Mutational analysis of a nanobody designed against a DUF1858 domain-containing protein

An arginine projecting from a helix marks the binding site on the target, a DUF1858 domain-containing protein from Bacillota. Beside it lie a hydrophobic patch and a short strand with an exposed backbone edge.

Target sequence: MKITKDMTIFETIRSHPKAIEVFKSFDMACSGCMAVMDETIEQGARRHGTDLDNLLDELNALFEQEGTV

Starting nanobody (VHH) sequence: EVQLVESGGGLVQAGGSLRLSCAASGFISGINQMDWYRQAPGKQRVVVASIFSSGFTMYSNSVKGRFTISRDNAKNTVYLQMNSLKPEDTAVYYCAAYRLLRPGGDSIEYWGQGTQVTVSS

Backbone model:
Amino acid sequence: MKITKDMTIFETIRSHPKAIEVFKSFDMACSGCMAVMDETIEQGARRHGTDLDNLLDELNALFEQEGTV
Amino acid sequence: EVQLVESGGGLVQAGGSLRLSCAASGFISGINQMDWYRQAPGKQRVVVASIFSSGFTMYSNSVKGRFTISRDNAKNTVYLQMNSLKPEDTAVYYCAAYRLLRPGGDSIEYWGQGTQVTVSS
């Protein structure tokens, strides 16, 4: 499964629960600042000032590793 | 198998509040997410609130700030506190639970029978 900037954060976490750990490591998942379900990965990265390319690289590394085992 | 039983629906005036409950029973080990969905007459069933096993919550834009999802692990029950209700919130509300079979793959979905919420002006 390939994670793209247009996917929602909600879909990403539902597909792989460990994705929440990646978002937390980029300071995107604090308890009081959670995105709405329709927020895309790109929108979330922009809102938090996160490097989108690095975020996508880590998410895809996570999904690639789990999806091939 | 997992059984989900919703309760707490009813008729309420606009601006009012309701609290929905979803009691889960059966083989609940491995459930990674529980959601509240709603389906208004003639519309698609849509998710409005989710709580993950980590405790992380998410909301649709239409209910953010008005609805709160929470969980009582001792009772295996998930709640939806609905405040500032509007006629547009009128729908059958469904509780759903998910068991993810593999990361990035399919899940088994479990559904309750639904509870009617009607908001009159």
């Amino acid at each position: 499964m390939k994670i793209t900037k247009d996917m929602t954060i909600f879909e990403t976490i539902r597909s792989h629960p460990k994705a929440i750990e990646v978002f937390k490591s980029f300071d995107m998942a604090c308890s009081g600042c959670m995105a709405v379900m329709d927020e895309t990965i790109e929108q979330g990265a922009r809102r938090h000032g996160t490097d989108l390319d690095n975020l996508l690289d880590e998410l895809n590394a996570l999904f690639e590793q789990e999806g091939t085992v | 198998e997992v059984q989900l039983v919703e309760s707490g629906g009813g008729l309420v005036q606009a601006g009012g509040s309701l609290r929905l409950s979803c009691a889960a029973s059966g083989f609940i080990s491995g459930i990674n997410q529980m959601d509240w969905y709603r389906q208004a007459p003639g519309k698609q069933r849509v998710v409005v609130a989710s709580i993950f096993s980590s405790g992380f919550t998410m909301y649709s834009n239409s209910v953010k700030g008005r609805f709160t999802i929470s969980r009582d692990n001792a009772k295996n029950t998930v709640y939806l506190q609905m405040n500032s209700l509007k006629p547009e919130d009128t729908a059958v509300y469904y509780c759903a639970a998910y068991r993810l079979l593999r990361p990035g793959g399919d899940s088994i979905e479990y559904w309750g029978q639904g509870t009617q919420v009607t908001v009159s002006s």

All structures and binding effects are computed by a model rather than measured. Residues are numbered sequentially along each chain, not by an antibody scheme.

In the starting complex, binder Asp35 forms a salt bridge with target Arg14. The binder's CDR2 loop covers target Phe10, Ile13 and Met37, while CDR3 lies against target Ser15 to Pro17. Each mutant is made from the parent sequence, the best design up to that point, and its mutations carry forward only where stated.

(1) D35I removes the salt bridge to target Arg14, and Y59K replaces a tyrosine whose backbone hydrogen-bonds to target Met37. Predicted target engagement is comparable to that of the parent sequence. Binder Ile35 makes no lasting contact, while Lys59 bonds to the backbone of target Ala35 and Met37. Such main-chain pairing probably depends little on the side chain.

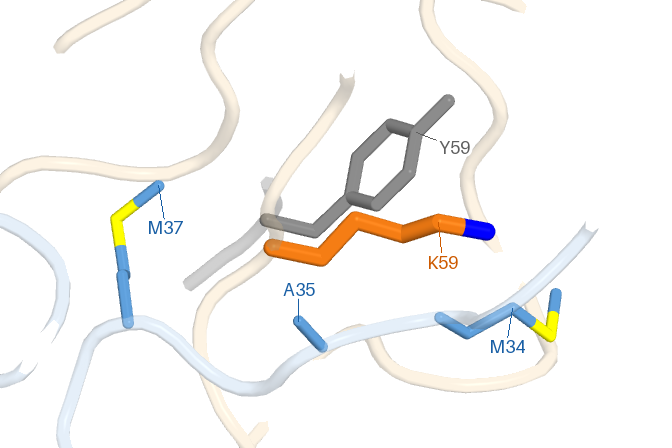
Y59K is shown with the old side chain in gray, the new one in orange, and target Met34, Ala35 and Met37 in blue. Each close-up shows one of several predicted models, with close polar atoms joined by dashes; the discussion ignores those that don't recur across predictions.

(2) Q33M changes a residue resting on target Arg14, T57P one grazing target Met34, and E109D one without a steady contact. The model predicts essentially no effect on binding. Binder Met33 adds target Phe10 and Asp109 forms a salt bridge with target Arg14, but reduced packing by binder Phe52 and Phe56 may offset these gains.

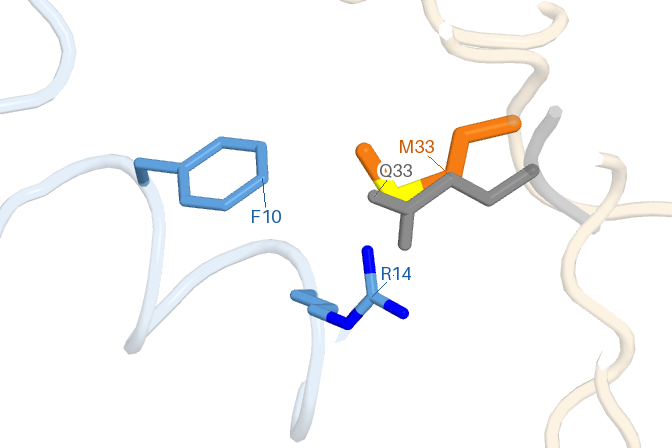
Q33M is shown with target Phe10 and Arg14.

(3) Q33M, beside target Arg14, is paired with L100I, at a CDR3 contact with target Pro17. The mutant shows neither gain nor loss in predicted binding. Binder Met33 again reaches target Phe10, apparently to little benefit, and Ile100 preserves the leucine's contact.

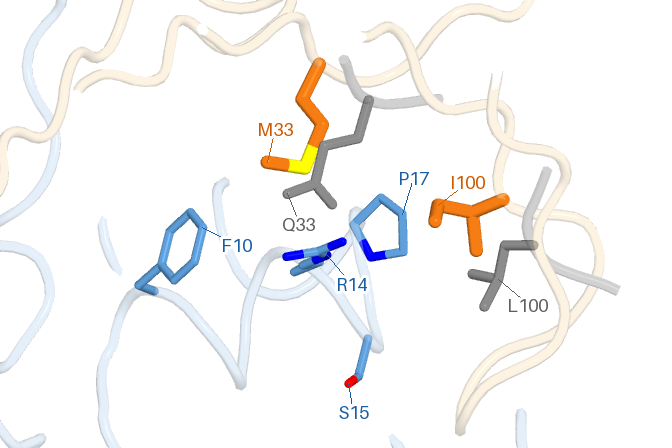
Q33M and L100I are shown with target Phe10, Arg14, Ser15 and Pro17.

(4) S50V enlarges a CDR2 serine that only brushes target Phe10 and Met37, and L100Q puts a polar group beside target Pro17. Modelled engagement stays level with the parent sequence. Binder Val50 fits against both hydrophobic residues, but Gln100 makes only faint contact and binder Phe52 loses target Phe10. Packing seems to be redistributed rather than increased.

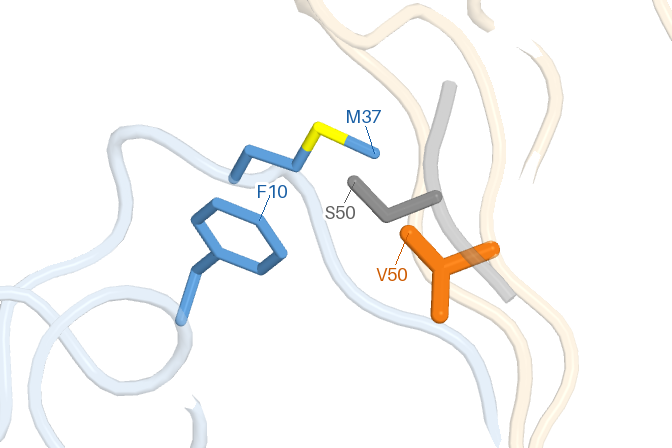
S50V is shown with target Phe10 and Met37.

(5) S50I places a larger branched side chain near target Phe10 and Met37, and Y98E replaces a CDR3 tyrosine lying against target Arg14. No appreciable effect on binding is predicted. Binder Ile50 behaves much like valine, and Glu98 finds no stable partner despite a charge complementary to the arginine.

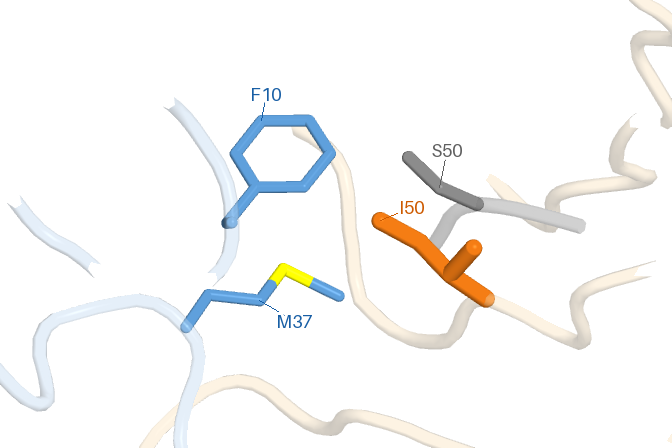
S50I is shown with target Phe10 and Met37.

(6) S50R introduces a charge near target Phe10 and Met37, F56S removes a CDR2 ring contacting target Ile13, Ile20 and Ala29, and Y98I alters a contact with target Arg14. The mutant is dropped, with far worse predicted binding. The model cannot place it reliably, plausibly because the hydrophobic patch loses a nonpolar partner and meets a charged one.

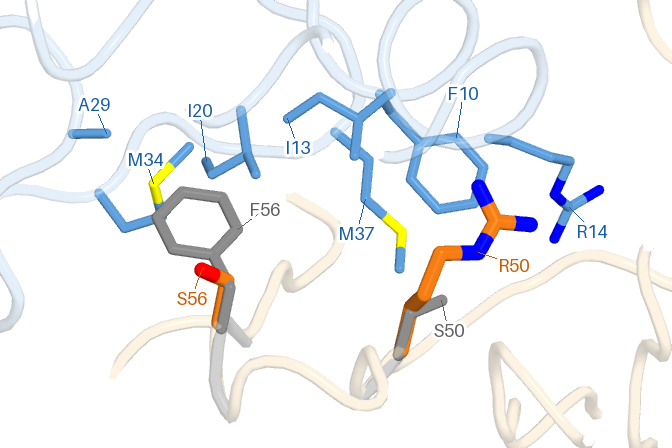
F56S and S50R are laid onto the parent's pose, with target Phe10, Ile13, Ile20, Ala29 and Met37.

(7) F52V shrinks a CDR2 residue touching target Phe10 and Ile13, and M58R replaces a methionine nestled among target Ile9, Phe10, Ala35 and Met37. Predicted engagement is greatly reduced, and no dependable binding geometry emerges. Lost aromatic packing and a charge in nonpolar surroundings could each contribute.

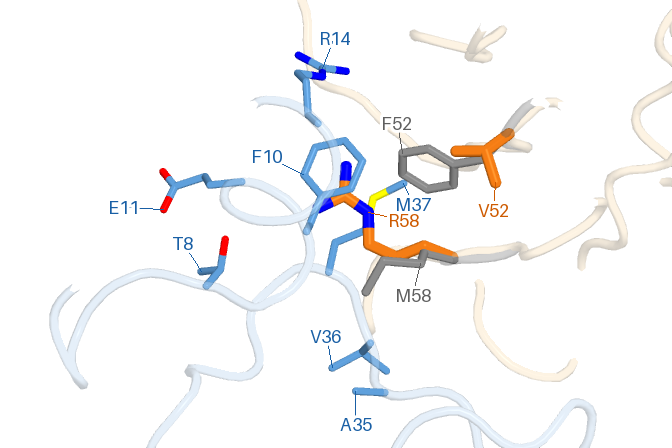
M58R and F52V are laid onto the parent's pose, with target Phe10, Arg14, Ala35 and Met37.

(8) M58Q changes the same enclosed methionine, L100T the contact with target Pro17, and R102S a residue with no steady partner. Their computed effect on binding is negligible. Binder Gln58 keeps the methionine's contacts except target Ile9, Thr100 stays on target Pro17, and Ser102 skims it. A flexible, uncharged side chain of similar length appears sufficient at position 58.

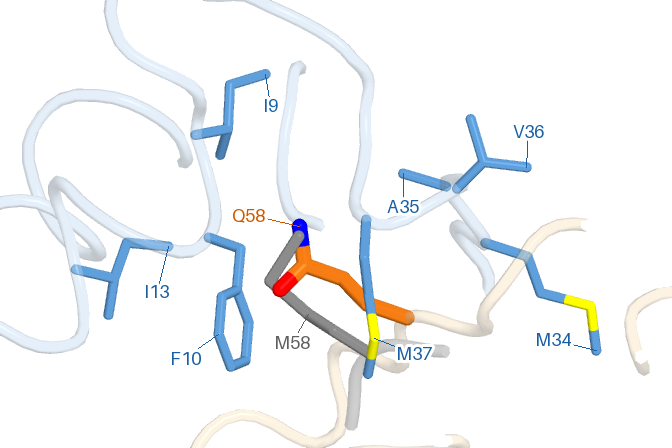
M58Q is shown with target Ile9, Phe10, Ala35 and Met37.

(9) S50V, at the light contact with target Phe10 and Met37, is combined with Y59A, at the backbone bond to target Met37. Predicted binding neither rises nor falls. Binder Val50 contacts the patch, and Ala59 touches target Met34 while pairing with target Ala35 and Met37. This again suggests that position 59 acts mainly through its backbone.

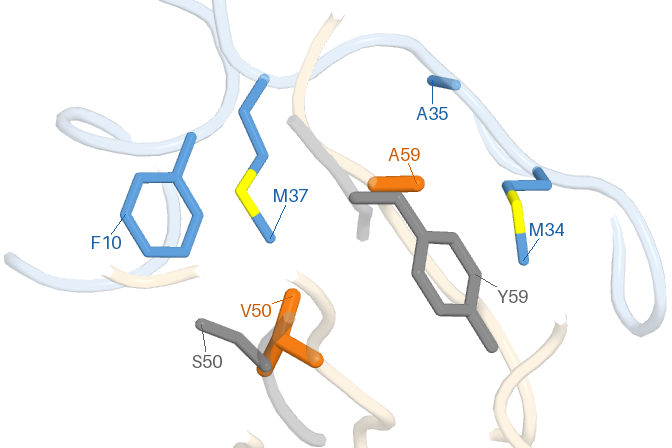
Y59A and S50V are shown with target Phe10, Met34, Ala35 and Met37.

(10) D35F replaces the salt-bridge partner of target Arg14, and M58Y the methionine against target Phe10 and Met37. Modelled engagement is reduced relative to the parent sequence. The binder's placement is uncertain, but rigid rings may be too bulky at one or both positions.

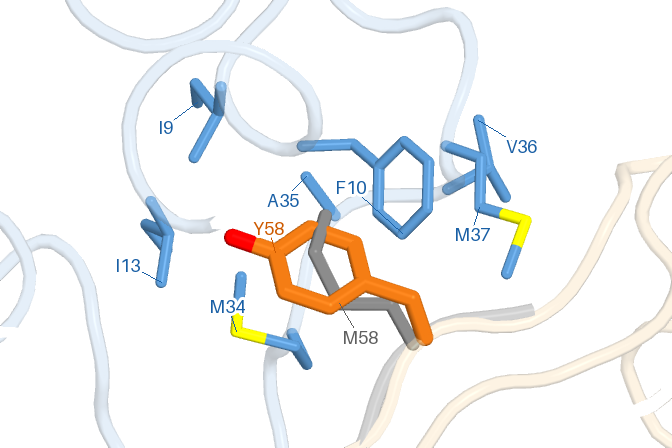
M58Y is laid onto the parent's pose, with target Ile9, Phe10, Ala35 and Met37.

(11) N32V alters a CDR1 contact with target Pro17, and D35R reverses the charge facing target Arg14. The predicted effect on binding is unfavorable, and the complex has no well-defined arrangement. Repulsion between the arginines is a plausible cause, although N32V is not tested separately.

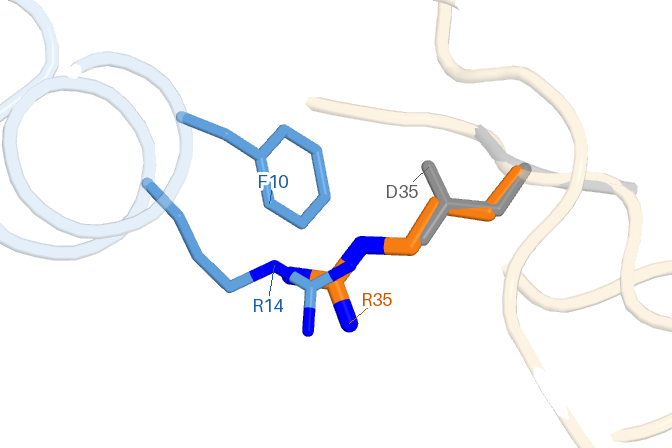
D35R is laid onto the parent's pose, with target Phe10 and Arg14.

(12) G30L replaces a CDR1 glycine with no stable target contact, and L100A trims the leucine on target Pro17. The mutant is predicted to bind better and becomes the parent sequence. Binder Leu30 remains off the interface, and Ala100 retains the proline contact. Elsewhere, binder Phe52 exchanges target Phe10 for Ile20, and binder Phe56 and Thr57 reach target Cys33. Similar shifts occur in neutral mutants, so the contacts do not explain the gain.

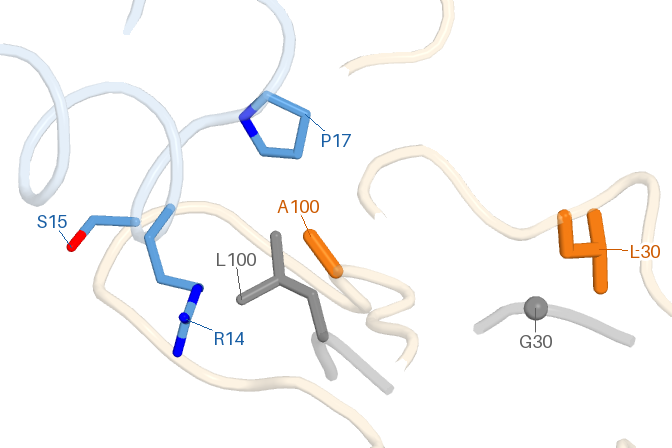
L100A and G30L are shown with target Arg14, Ser15 and Pro17.

(13) S50P changes the serine near target Phe10 and Met37, F52I the ring now on target Ile13 and Ile20, and G55S a glycine grazing target Ser31. Predicted engagement falls far below that of the parent sequence, with no reliable placement. Adding proline and removing glycine may distort CDR2, compounding the loss of the ring.

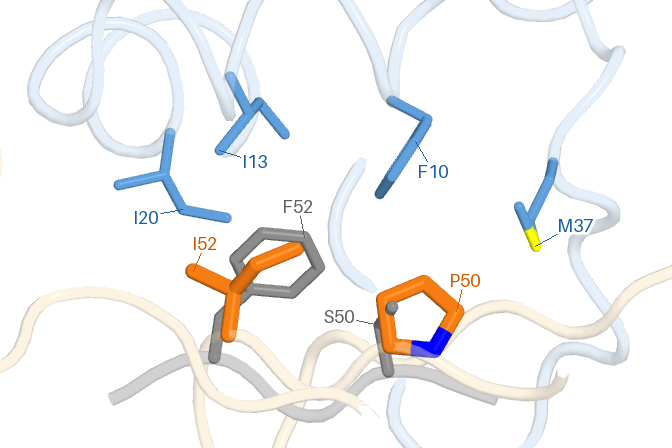
F52I and S50P are shown with target Phe10, Ile13, Ile20 and Met37.

(14) F52D and G55Y alter the same ring and glycine, while T57L replaces a threonine hydrogen-bonded to target Cys33 and Ala35. The computed effect on binding is unfavorable. Binder Tyr55 bonds to the backbone of target Gly32, and Leu57 keeps its main-chain pairing and adds target Met34. Binder Asp52, however, loses target Ile13, and a carboxylate on this hydrophobic surface is the likeliest liability.

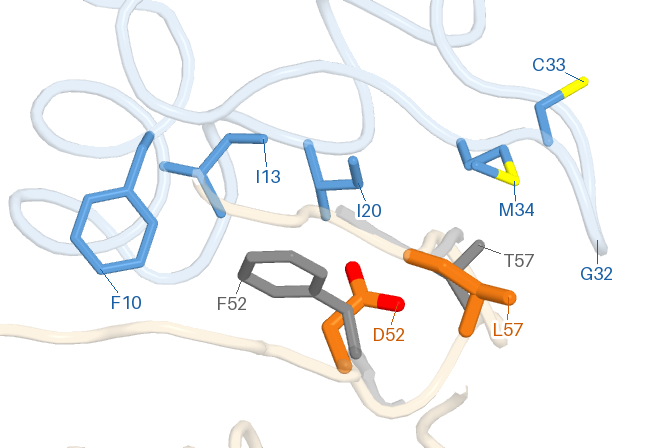
T57L and F52D are shown with target Phe10, Ile13, Ile20, Cys33 and Met34.

(15) S54Y enlarges a serine lightly touching target Ile20, Lys24, Ala29 and Ser31, and F56L replaces a ring spanning target Ile13, Ile20, Ala29 and Cys33 to Ala35. The model gives no net gain or loss in binding. Binder Leu56 retains only target Ala29, whereas Tyr54 lies against target Ile20, Glu21 and Lys24 and hydrogen-bonds to Glu21 and Ser31. The changes may cancel.

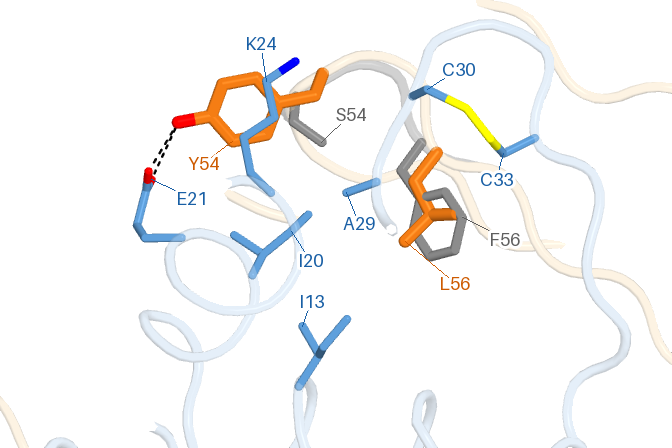
F56L and S54Y are shown with target Ile13, Ile20, Glu21, Lys24 and Ala29.

(16) Y98L replaces the tyrosine against target Arg14, and P103I a CDR3 proline against target Glu66. Predicted engagement is comparable to that of the parent sequence. Binder Leu98 only skims the arginine, and Ile103 has no persistent contact. A new salt bridge from binder Glu109 to target Arg14 may compensate.

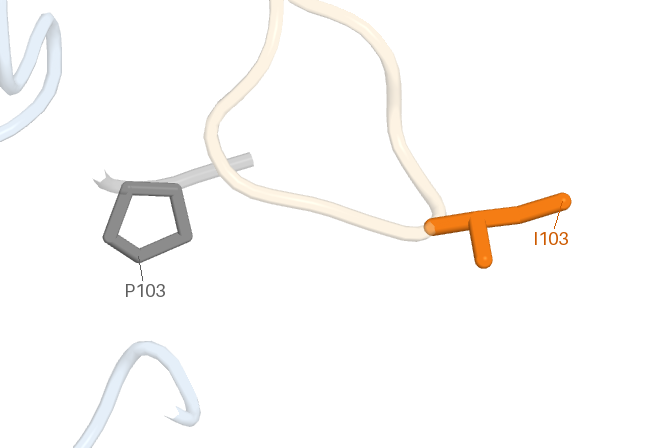
P103I is shown with the parent laid onto the new pose and no target residue close enough to draw.

(17) A100L restores leucine at the contact with target Pro17, and P103I again replaces the proline on target Glu66. The predicted effect on binding is favorable, and both mutations carry forward. Binder Leu100 now meets target Ser15, His16 and Val69, while Ile103 contacts target His16 and Phe63 and bonds to the backbone of Gly67. Neither residue makes these contacts in earlier designs, suggesting that they engage the target's C-terminal region cooperatively.

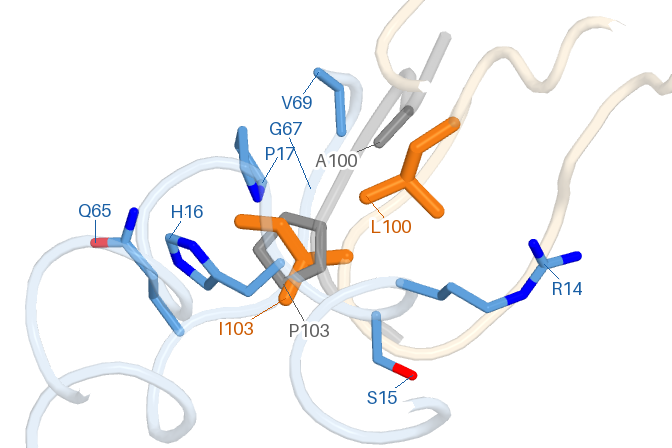
P103I and A100L are shown with target Ser15, His16, Pro17, Gly67 and Val69.

(18) Q33S shortens a residue on target Arg14, T57L replaces a threonine now only brushing target Cys33 and Ala35, and Y59L replaces a tyrosine touching target Met34 and paired with Ala35 and Met37. The mutant is predicted to bind better and is kept. Binder Ser33 largely releases the arginine, Leu59 preserves the tyrosine's contacts, and Leu57 rests on target Met34 while pairing with Cys33 and Ala35. Binder Ser54 and Gly55 add hydrogen bonds to target Ser31 and Gly32. Extended backbone pairing probably helps, although no mutation is isolated.

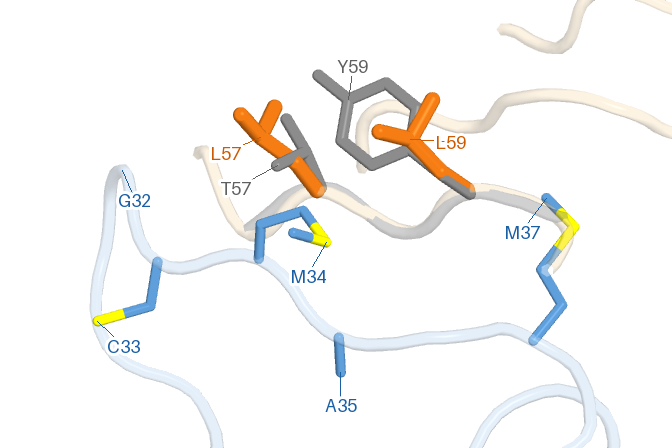
Y59L and T57L are shown with target Gly32, Cys33, Met34, Ala35 and Met37.

Mutant 18 is the best design overall, differing from the start by G30L, Q33S, T57L, Y59L and P103I. Its predicted binding is far better than that of the starting nanobody, with moderate confidence in the modelled interface.

Final sequence: EVQLVESGGGLVQAGGSLRLSCAASGFISLINSMDWYRQAPGKQRVVVASIFSSGFLMLSNSVKGRFTISRDNAKNTVYLQMNSLKPEDTAVYYCAAYRLLRIGGDSIEYWGQGTQVTVSS

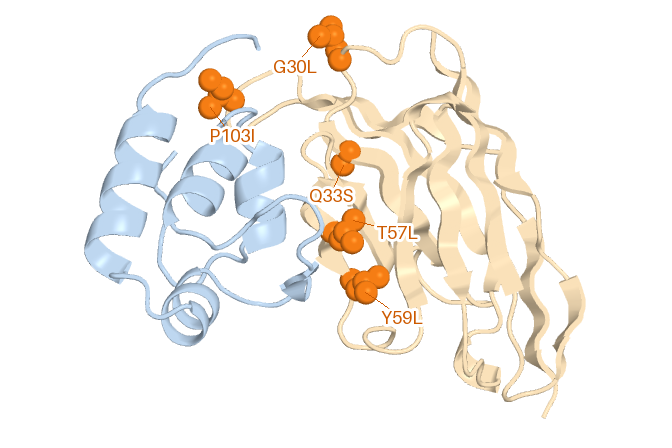
The final complex is shown with the target in pale blue, the binder in pale orange, and side chains that differ from the start as orange spheres.

The predictions favor a binder whose CDR2 backbone pairs along target Gly32 to Met37, with leucines at binder positions 57 and 59 against target Met34. Binder Val47, Phe52, Phe56 and Met58 supply nonpolar cover for target Phe10, Ile13, Ile20 and Met37. Position 52 appears to need its phenylalanine, since every mutant replacing it fares worse, though always alongside other mutations. Position 58 tolerates glutamine, and position 56 tolerates leucine when accompanied by Tyr54.

In CDR3, the predictions favor binder Leu100 and Ile103 together, around target His16 and the C-terminal tail. Target Arg14 is met by binder Asp35, Tyr98 and Glu109, although some mutants lose the aspartate or tyrosine without net cost. The changes to avoid, all inferred from combined mutations, are charges at binder positions 50, 52 and 58, proline at 50, a small polar residue at 56, bulky rings at 35 and 58, and a positive charge facing target Arg14.